# Mutating a nanobody against pyrin domain-containing protein 1

The target was pyrin domain-containing protein 1 from Crotalinae, possibly a single domain of it.

Target sequence: MSVSVRDYIGKVLRDLTDDEFRRFKANLRDYQVGPGYENIPRGQLQNADALTVSDLLISYYCEDYAMEVASAVLMASNCMPQAQMLLGR

Starting nanobody, numbered sequentially: EVQLVESGGGLVQPGGSLRLSCAASGRSPEYTFLGWYRQAPGKGRELVAGITWDNGAIGYADSVKGRFTISRDNAKNTLYLQMNSLRPEDTAVYYCAFVRFERSDGPTYTYYYWGQGTLVTVSS

Structure prediction before any mutation:
Amino acid sequence: MSVSVRDYIGKVLRDLTDDEFRRFKANLRDYQVGPGYENIPRGQLQNADALTVSDLLISYYCEDYAMEVASAVLMASNCMPQAQMLLGR
Amino acid sequence: EVQLVESGGGLVQPGGSLRLSCAASGRSPEYTFLGWYRQAPGKGRELVAGITWDNGAIGYADSVKGRFTISRDNAKNTLYLQMNSLRPEDTAVYYCAFVRFERSDGPTYTYYYWGQGTLVTVSS
Repeated sequence: MSVSVRDYIGKVLRDLTDDEFRRFKANLRDYQVGPGYENIPRGQLQNADALTVSDLLISYYCEDYAMEVASAVLMASNCMPQAQMLLGR
Repeated sequence: EVQLVESGGGLVQPGGSLRLSCAASGRSPEYTFLGWYRQAPGKGRELVAGITWDNGAIGYADSVKGRFTISRDNAKNTLYLQMNSLRPEDTAVYYCAFVRFERSDGPTYTYYYWGQGTLVTVSS
């Protein structure tokens, strides 16, 4: 059974250590998103867990762009195994 | 359809350098992600360097960070991997991948275009 984009992003983000997840959220806050999109506010990311961050990604960027943003931010956070997991879906 | 051709592999001594190229032919520049993967004998395929299509965000695996540099030439539709300070553990077949997300009547799918691979051997 295929896992939703939201659940898959959440699963991948839960694979990060606490330090990696903090770095991921910081890089997501500052990621240069494309035209017509806005960055997720720092206040919404500060205490968000993996599933909440996945929800925010989908809410702000929809499924297709959320996958791209999450993959790019994982790469920028030096979380390449997790980036590879997300890209392999 | 897109065809990818890698080149630049070969035999090199430890500490040496190689530059890999991946030329894409055909149409469809609507990629999401471009990357270099490698596969050592008996191991799985590992993403070692990647660059996003839209804004050029770059990432590296810890094992190659500081030694490898990914870049692209939009005019030539070519992806590069500059490999410096090569080590025996870098020995692998290197593959370029151009990746796009494709939406059909359901969840988004990841679609890969792969090259045939180029062998890099690092040996004394």

All structures and outcomes here came from computer prediction, not from laboratory measurement.

## Trial 1: Y112W

Y112W, in the binder's CDR3, was predicted to bind far worse than the starting design. Tyr112 had packed against target Leu87 and Gly88 and hydrogen-bonded to their backbone. With tryptophan, the complex could not be modelled reliably, perhaps because the larger ring lacks the hydroxyl that made those bonds.

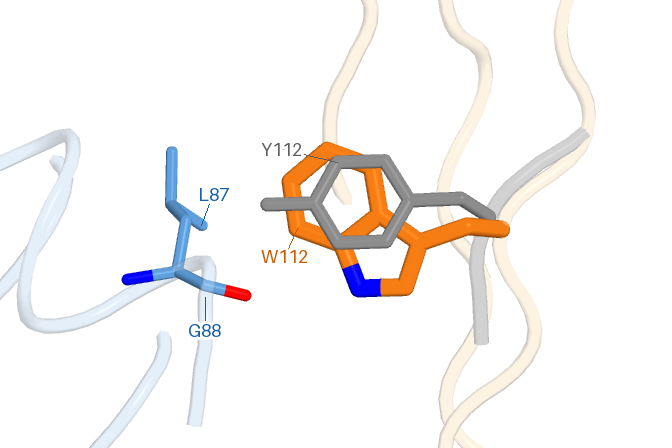
Y112W overlaid on the earlier pose near target Leu87 and Gly88, with the old side chain gray, the new one orange and target residues blue. Here and below, any dashes link polar atoms that lie close in one sampled model; only those that persist from model to model count as bonds in the text.

## Trial 2: G59L

The CDR2 mutation G59L was predicted to be severely damaging. Gly59 had only grazed target Met75 and Met80, and the leucine variant had no dependable docking arrangement. Glycine has no side chain, so its few contacts may have concealed a tight space.

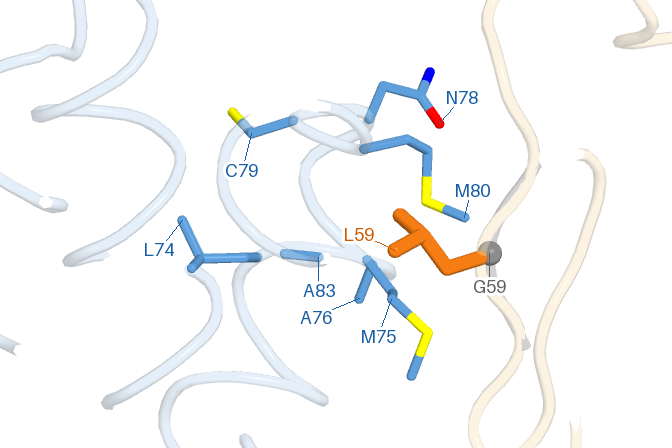
G59L overlaid on the earlier pose, with target residues including Met75 and Met80.

## Trial 3: T52K and Y112W

Together, T52K in CDR2 and Y112W were predicted to bind much worse. Binder Thr52 had rested on target Ala72, Tyr112 had held the target's Leu87 and Gly88, and no convincing complex remained. Since Y112W had done this alone, the trial revealed little about lysine at 52.

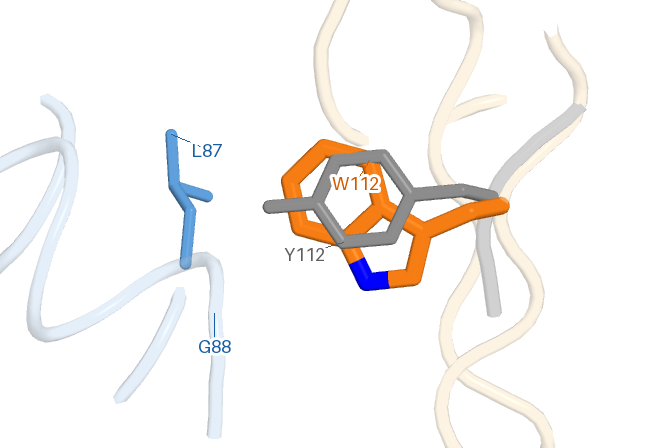
Y112W overlaid on the earlier pose beside target Leu87 and Gly88.

## Trial 4: G59M

With G59M, predicted binding fell sharply. The model could not place the nanobody with confidence once methionine replaced the glycine near target Met75 and Met80. Methionine is more flexible than leucine yet fared similarly, suggesting that bulk was the problem, or that the backbone needed glycine's freedom.

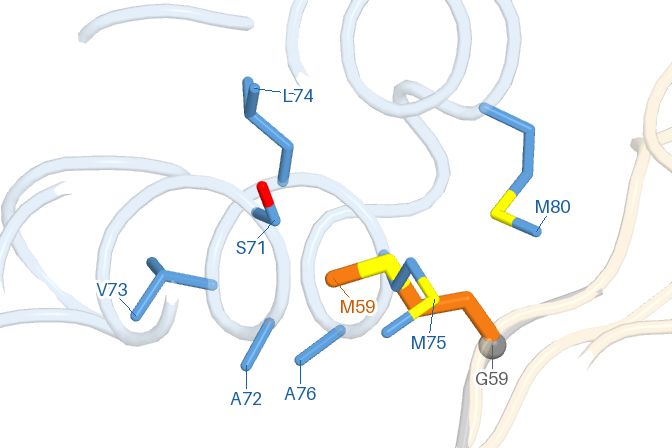
G59M overlaid on the earlier pose, with target residues including Ala72, Met75 and Met80.

## Trial 5: T110V

T110V, in CDR3, was predicted to be highly damaging. Thr110 had both packed on target Leu87 and hydrogen-bonded to its backbone, whereas the variant gave no reliable complex. Valine has nearly threonine's shape, with a methyl replacing the hydroxyl, so the missing hydrogen bond was the likely cause.

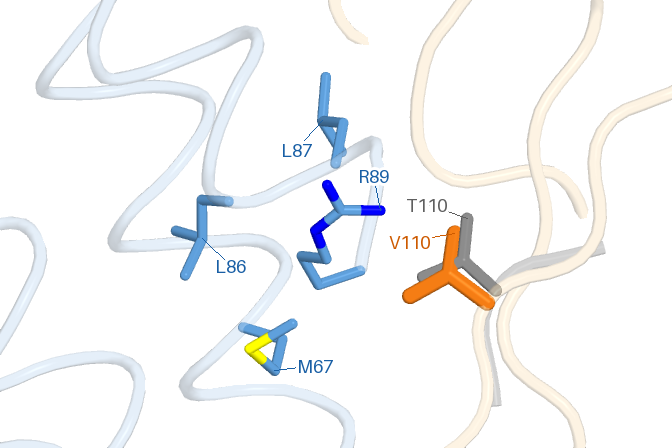
T110V with target Met67, Leu86, Leu87 and Arg89.

## Trial 6: N55F and I58L

The CDR2 pair N55F and I58L was predicted to bind far worse, and its placement was uncertain. Asn55 had hydrogen-bonded to target Tyr31 and the backbone of Gln32, while Ile58 had only brushed target Met75 and Ala76. A phenylalanine side chain cannot make those bonds, but neither mutation was tested alone.

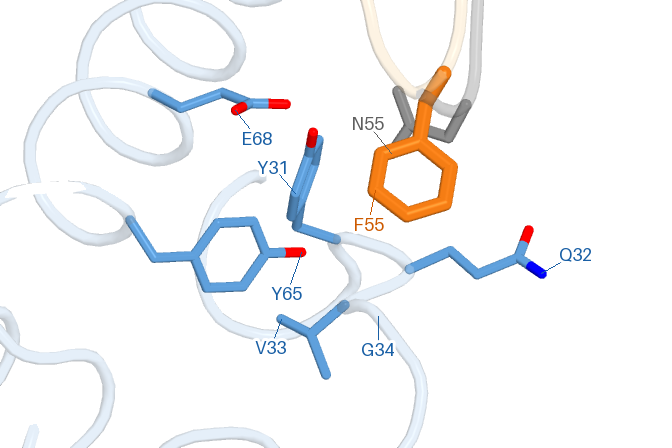
N55F with target residues including Tyr31 and Gln32.

## Trial 7: R103K and P107T

Combining R103K and P107T in CDR3 was predicted to be advantageous, and this variant replaced the starting design as the current lead. Lys103 kept arginine's salt bridge to target Asp64 but lost its packing there. Pro107 had scarcely reached target Ser2 and Arg89, whereas Thr107 hydrogen-bonded to target Glu63 and Arg89.

Elsewhere, binder Asp62, Tyr109 and Thr110 gained hydrogen bonds to target Asn78, Ser2 and the Arg89 backbone, respectively. Binder Thr32 stopped packing on target Glu68, and Tyr112 lost its bond to target Gly88. The richer polar network plausibly outweighed these losses, though neither mutation could be credited separately.

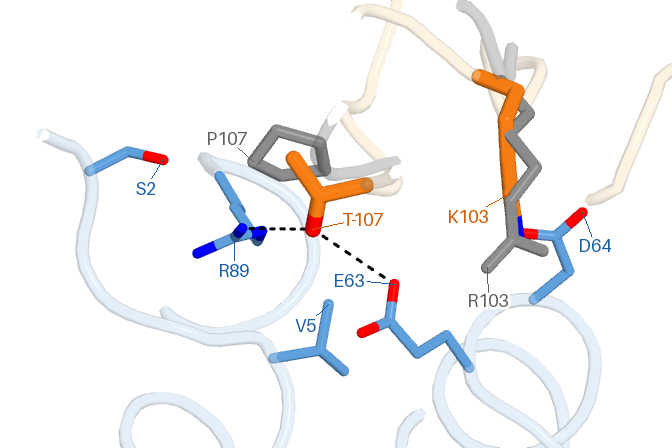
P107T and R103K with target Ser2, Val5, Glu63, Asp64 and Arg89.

## Trial 8: T32V

T32V, in CDR1, was predicted to bind better and was carried forward into the current lead. Both threonine and valine made only glancing contact with target Glu68, so the contacts did not explain the gain. Unlike Thr110, Thr32 had no hydrogen bond to the target to lose.

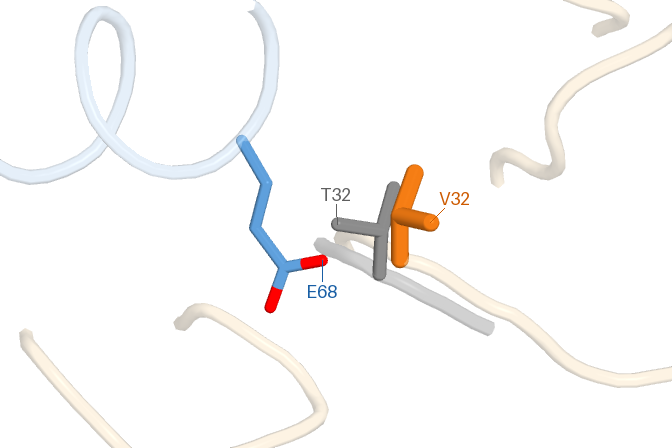
T32V beside target Glu68.

## Trial 9: F33M

Predicted binding worsened with F33M in CDR1. Phe33 had packed on target Met75 and Leu87, but methionine reached only Met75. Binder Phe101 shifted its packing from target Asp64 to Leu87, and binder Asp62 and Lys65 lost hydrogen bonds to target Asn78, while Tyr60 gained one. The phenyl ring apparently spanned this hydrophobic patch better than a slender chain.

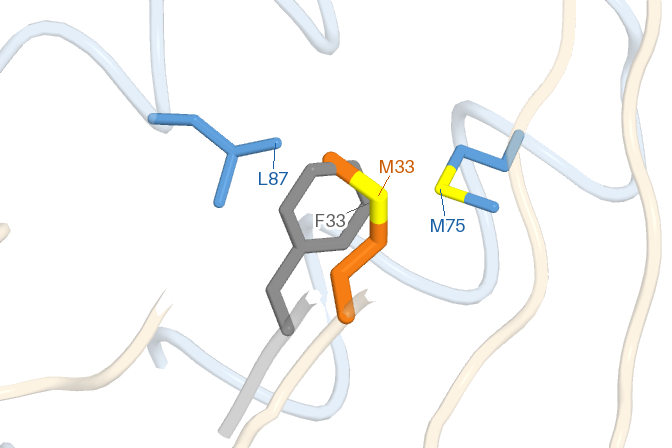
F33M with target Met75 and Leu87.

## Trial 10: Y109W

Y109W, in CDR3, was predicted to be tolerated, leaving the current lead unchanged. Tryptophan preserved tyrosine's packing on target Arg89 but dropped the hydrogen bond to target Ser2. That bond therefore seemed dispensable, with either aromatic ring able to lie against the arginine.

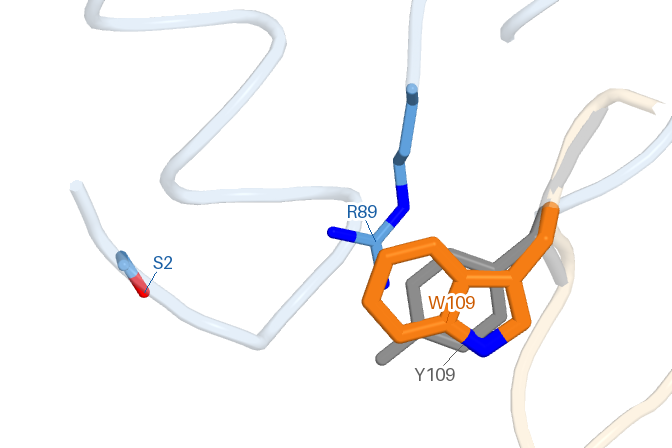
Y109W with target Ser2 and Arg89.

## Trial 11: F101L

The CDR3 mutation F101L was predicted to bind much worse. Phe101 had covered target Asp64, Met67 and Glu68, and leucine lost Glu68. Binder Thr107 lost its hydrogen bonds to target Glu63 and Arg89, and Thr108 lost its backbone bond to Glu63. New contacts from binder Asp54 to target Glu68 and from Asn55 to target Gln32 did not compensate. The phenyl ring may have helped position the whole CDR3 loop.

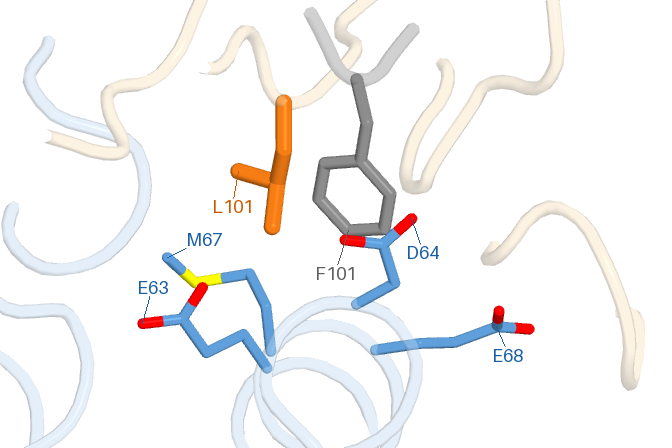
F101L with target Glu63, Asp64, Met67 and Glu68.

## Trial 12: F101H and T110Y

F101H with T110Y was predicted to be severely damaging, and no trustworthy complex emerged. Histidine put a smaller, more polar ring where Phe101 had packed on target Asp64, Met67 and Glu68. Tyrosine was probably too long to reproduce Thr110's bonds to the backbone of target Leu87 and Arg89. Either change might have sufficed.

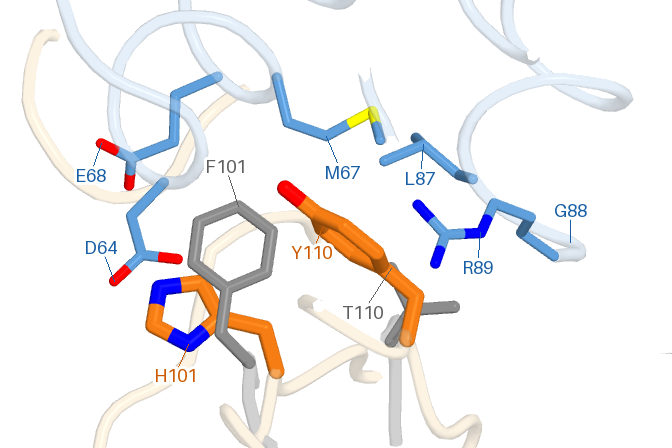
T110Y and F101H with target Asp64, Met67, Glu68, Leu87, Gly88 and Arg89.

## Trial 13: G59V and T110S

Pairing G59V with T110S was predicted to weaken binding greatly, leaving no well-defined arrangement. Serine retained the hydroxyl that Thr110 had offered the backbone of target Leu87 and Arg89, but lacked its methyl. Valine added bulk near target Met75 and Met80, where leucine and methionine had already fared badly, so serine's own effect remained unknown.

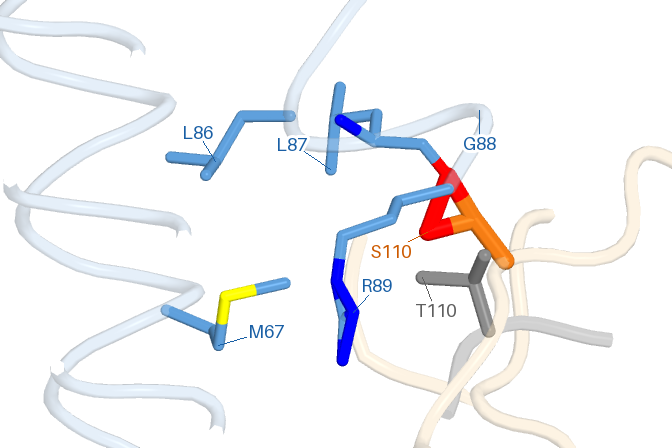
T110S with target residues including Leu87, Gly88 and Arg89.

## Trial 14: F33N and T108E

The variant carrying F33N and T108E was predicted to bind far worse and could not be docked with confidence. Asparagine replaced the binder's ring on target Met75 and Leu87 with a small polar group. In CDR3, Thr108 had hydrogen-bonded to target Glu63 and Asp64, which glutamate would tend to repel, and through its backbone to Glu63 and Arg89. The two effects could not be separated.

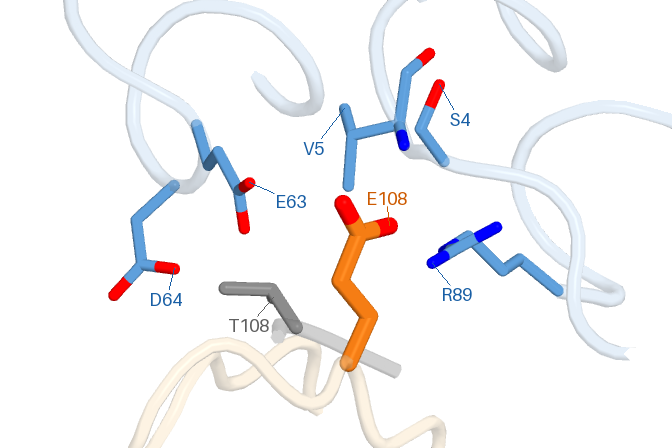
T108E overlaid on the earlier pose, with target Ser4, Val5, Glu63, Asp64 and Arg89.

## Trial 15: F33W

F33W was predicted to be strongly damaging. Phe33 had fitted against target Met75 and Leu87, but tryptophan yielded no reliable complex. Taken with the methionine result, this suggested that the site depended on phenylalanine's particular size and shape as well as its hydrophobicity.

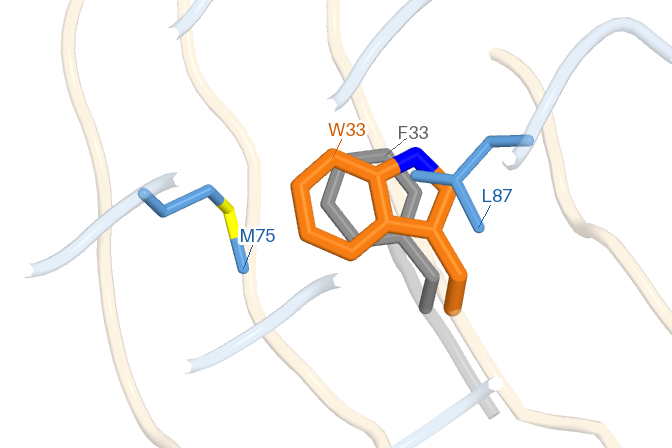
F33W with target Met75 and Leu87.

## Trial 16: T52F

T52F, in CDR2, was predicted to bind better and became the current lead. Thr52 had packed only on target Ala72, whereas phenylalanine lay across Glu68, Ser71, Ala72 and Met75. Binder Val32 also settled on target Glu68, Lys103 added a salt bridge to target Glu63, and Thr108 packed on target Met67. The ring probably covered helical surface that threonine had left unused.

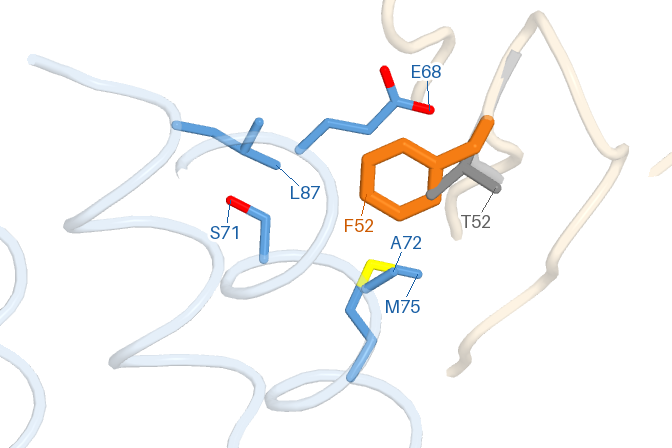
T52F with target Glu68, Ser71, Ala72, Met75 and Leu87.

## The final design

The best design overall carried T32V, T52F, R103K and P107T. It had a confidently modelled interface and was predicted to bind far better than the starting nanobody.

Final sequence: EVQLVESGGGLVQPGGSLRLSCAASGRSPEYVFLGWYRQAPGKGRELVAGIFWDNGAIGYADSVKGRFTISRDNAKNTLYLQMNSLRPEDTAVYYCAFVRFEKSDGTTYTYYYWGQGTLVTVSS

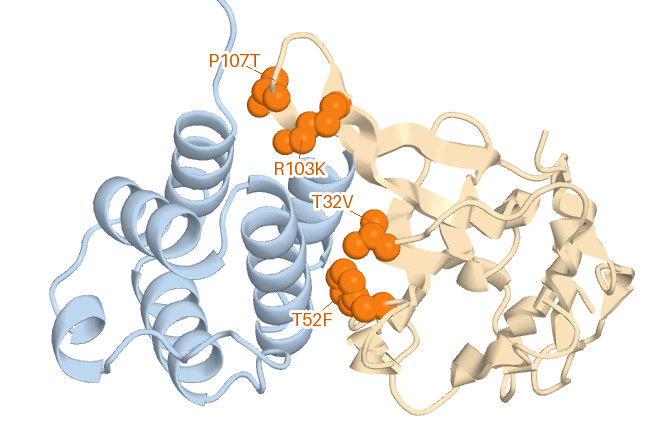
The final complex, with the target pale blue, the binder pale orange and side chains that differ from the start as orange spheres.

## What this target wants from a binder

The predictions favored phenylalanine at three binder positions along the target's helices: 33 on Met75 and Leu87, 52 across Glu68 to Met75, and 101 on Asp64, Met67 and Glu68. Valine was preferred to threonine at 32, for unclear reasons.

Around target Glu63, Asp64 and Arg89, they favored a positive charge at binder position 103 and hydroxyls at 107 and 108, with Lys103 and Thr107 supported only as a pair. The backbone around target Leu87 was best served by binder Thr110 and Tyr112, while 109 accepted tyrosine or tryptophan.

The final model also used binder Asn55 against target Tyr31, and framework residues Tyr37, Arg45, Leu47 and Lys65 against the target's Asn78, Met80 and Gln84 region, though none was tested individually. Binder Asp54 remained near the like-charged target Glu68, an untested possible weakness.

The predictions argued against bulk at binder position 59, removing the hydroxyl at 110, tryptophan at 33 or 112, and giving up the ring at 33 or 101. Glutamate at 108 and phenylalanine at 55 also looked risky, although each appeared only alongside another mutation.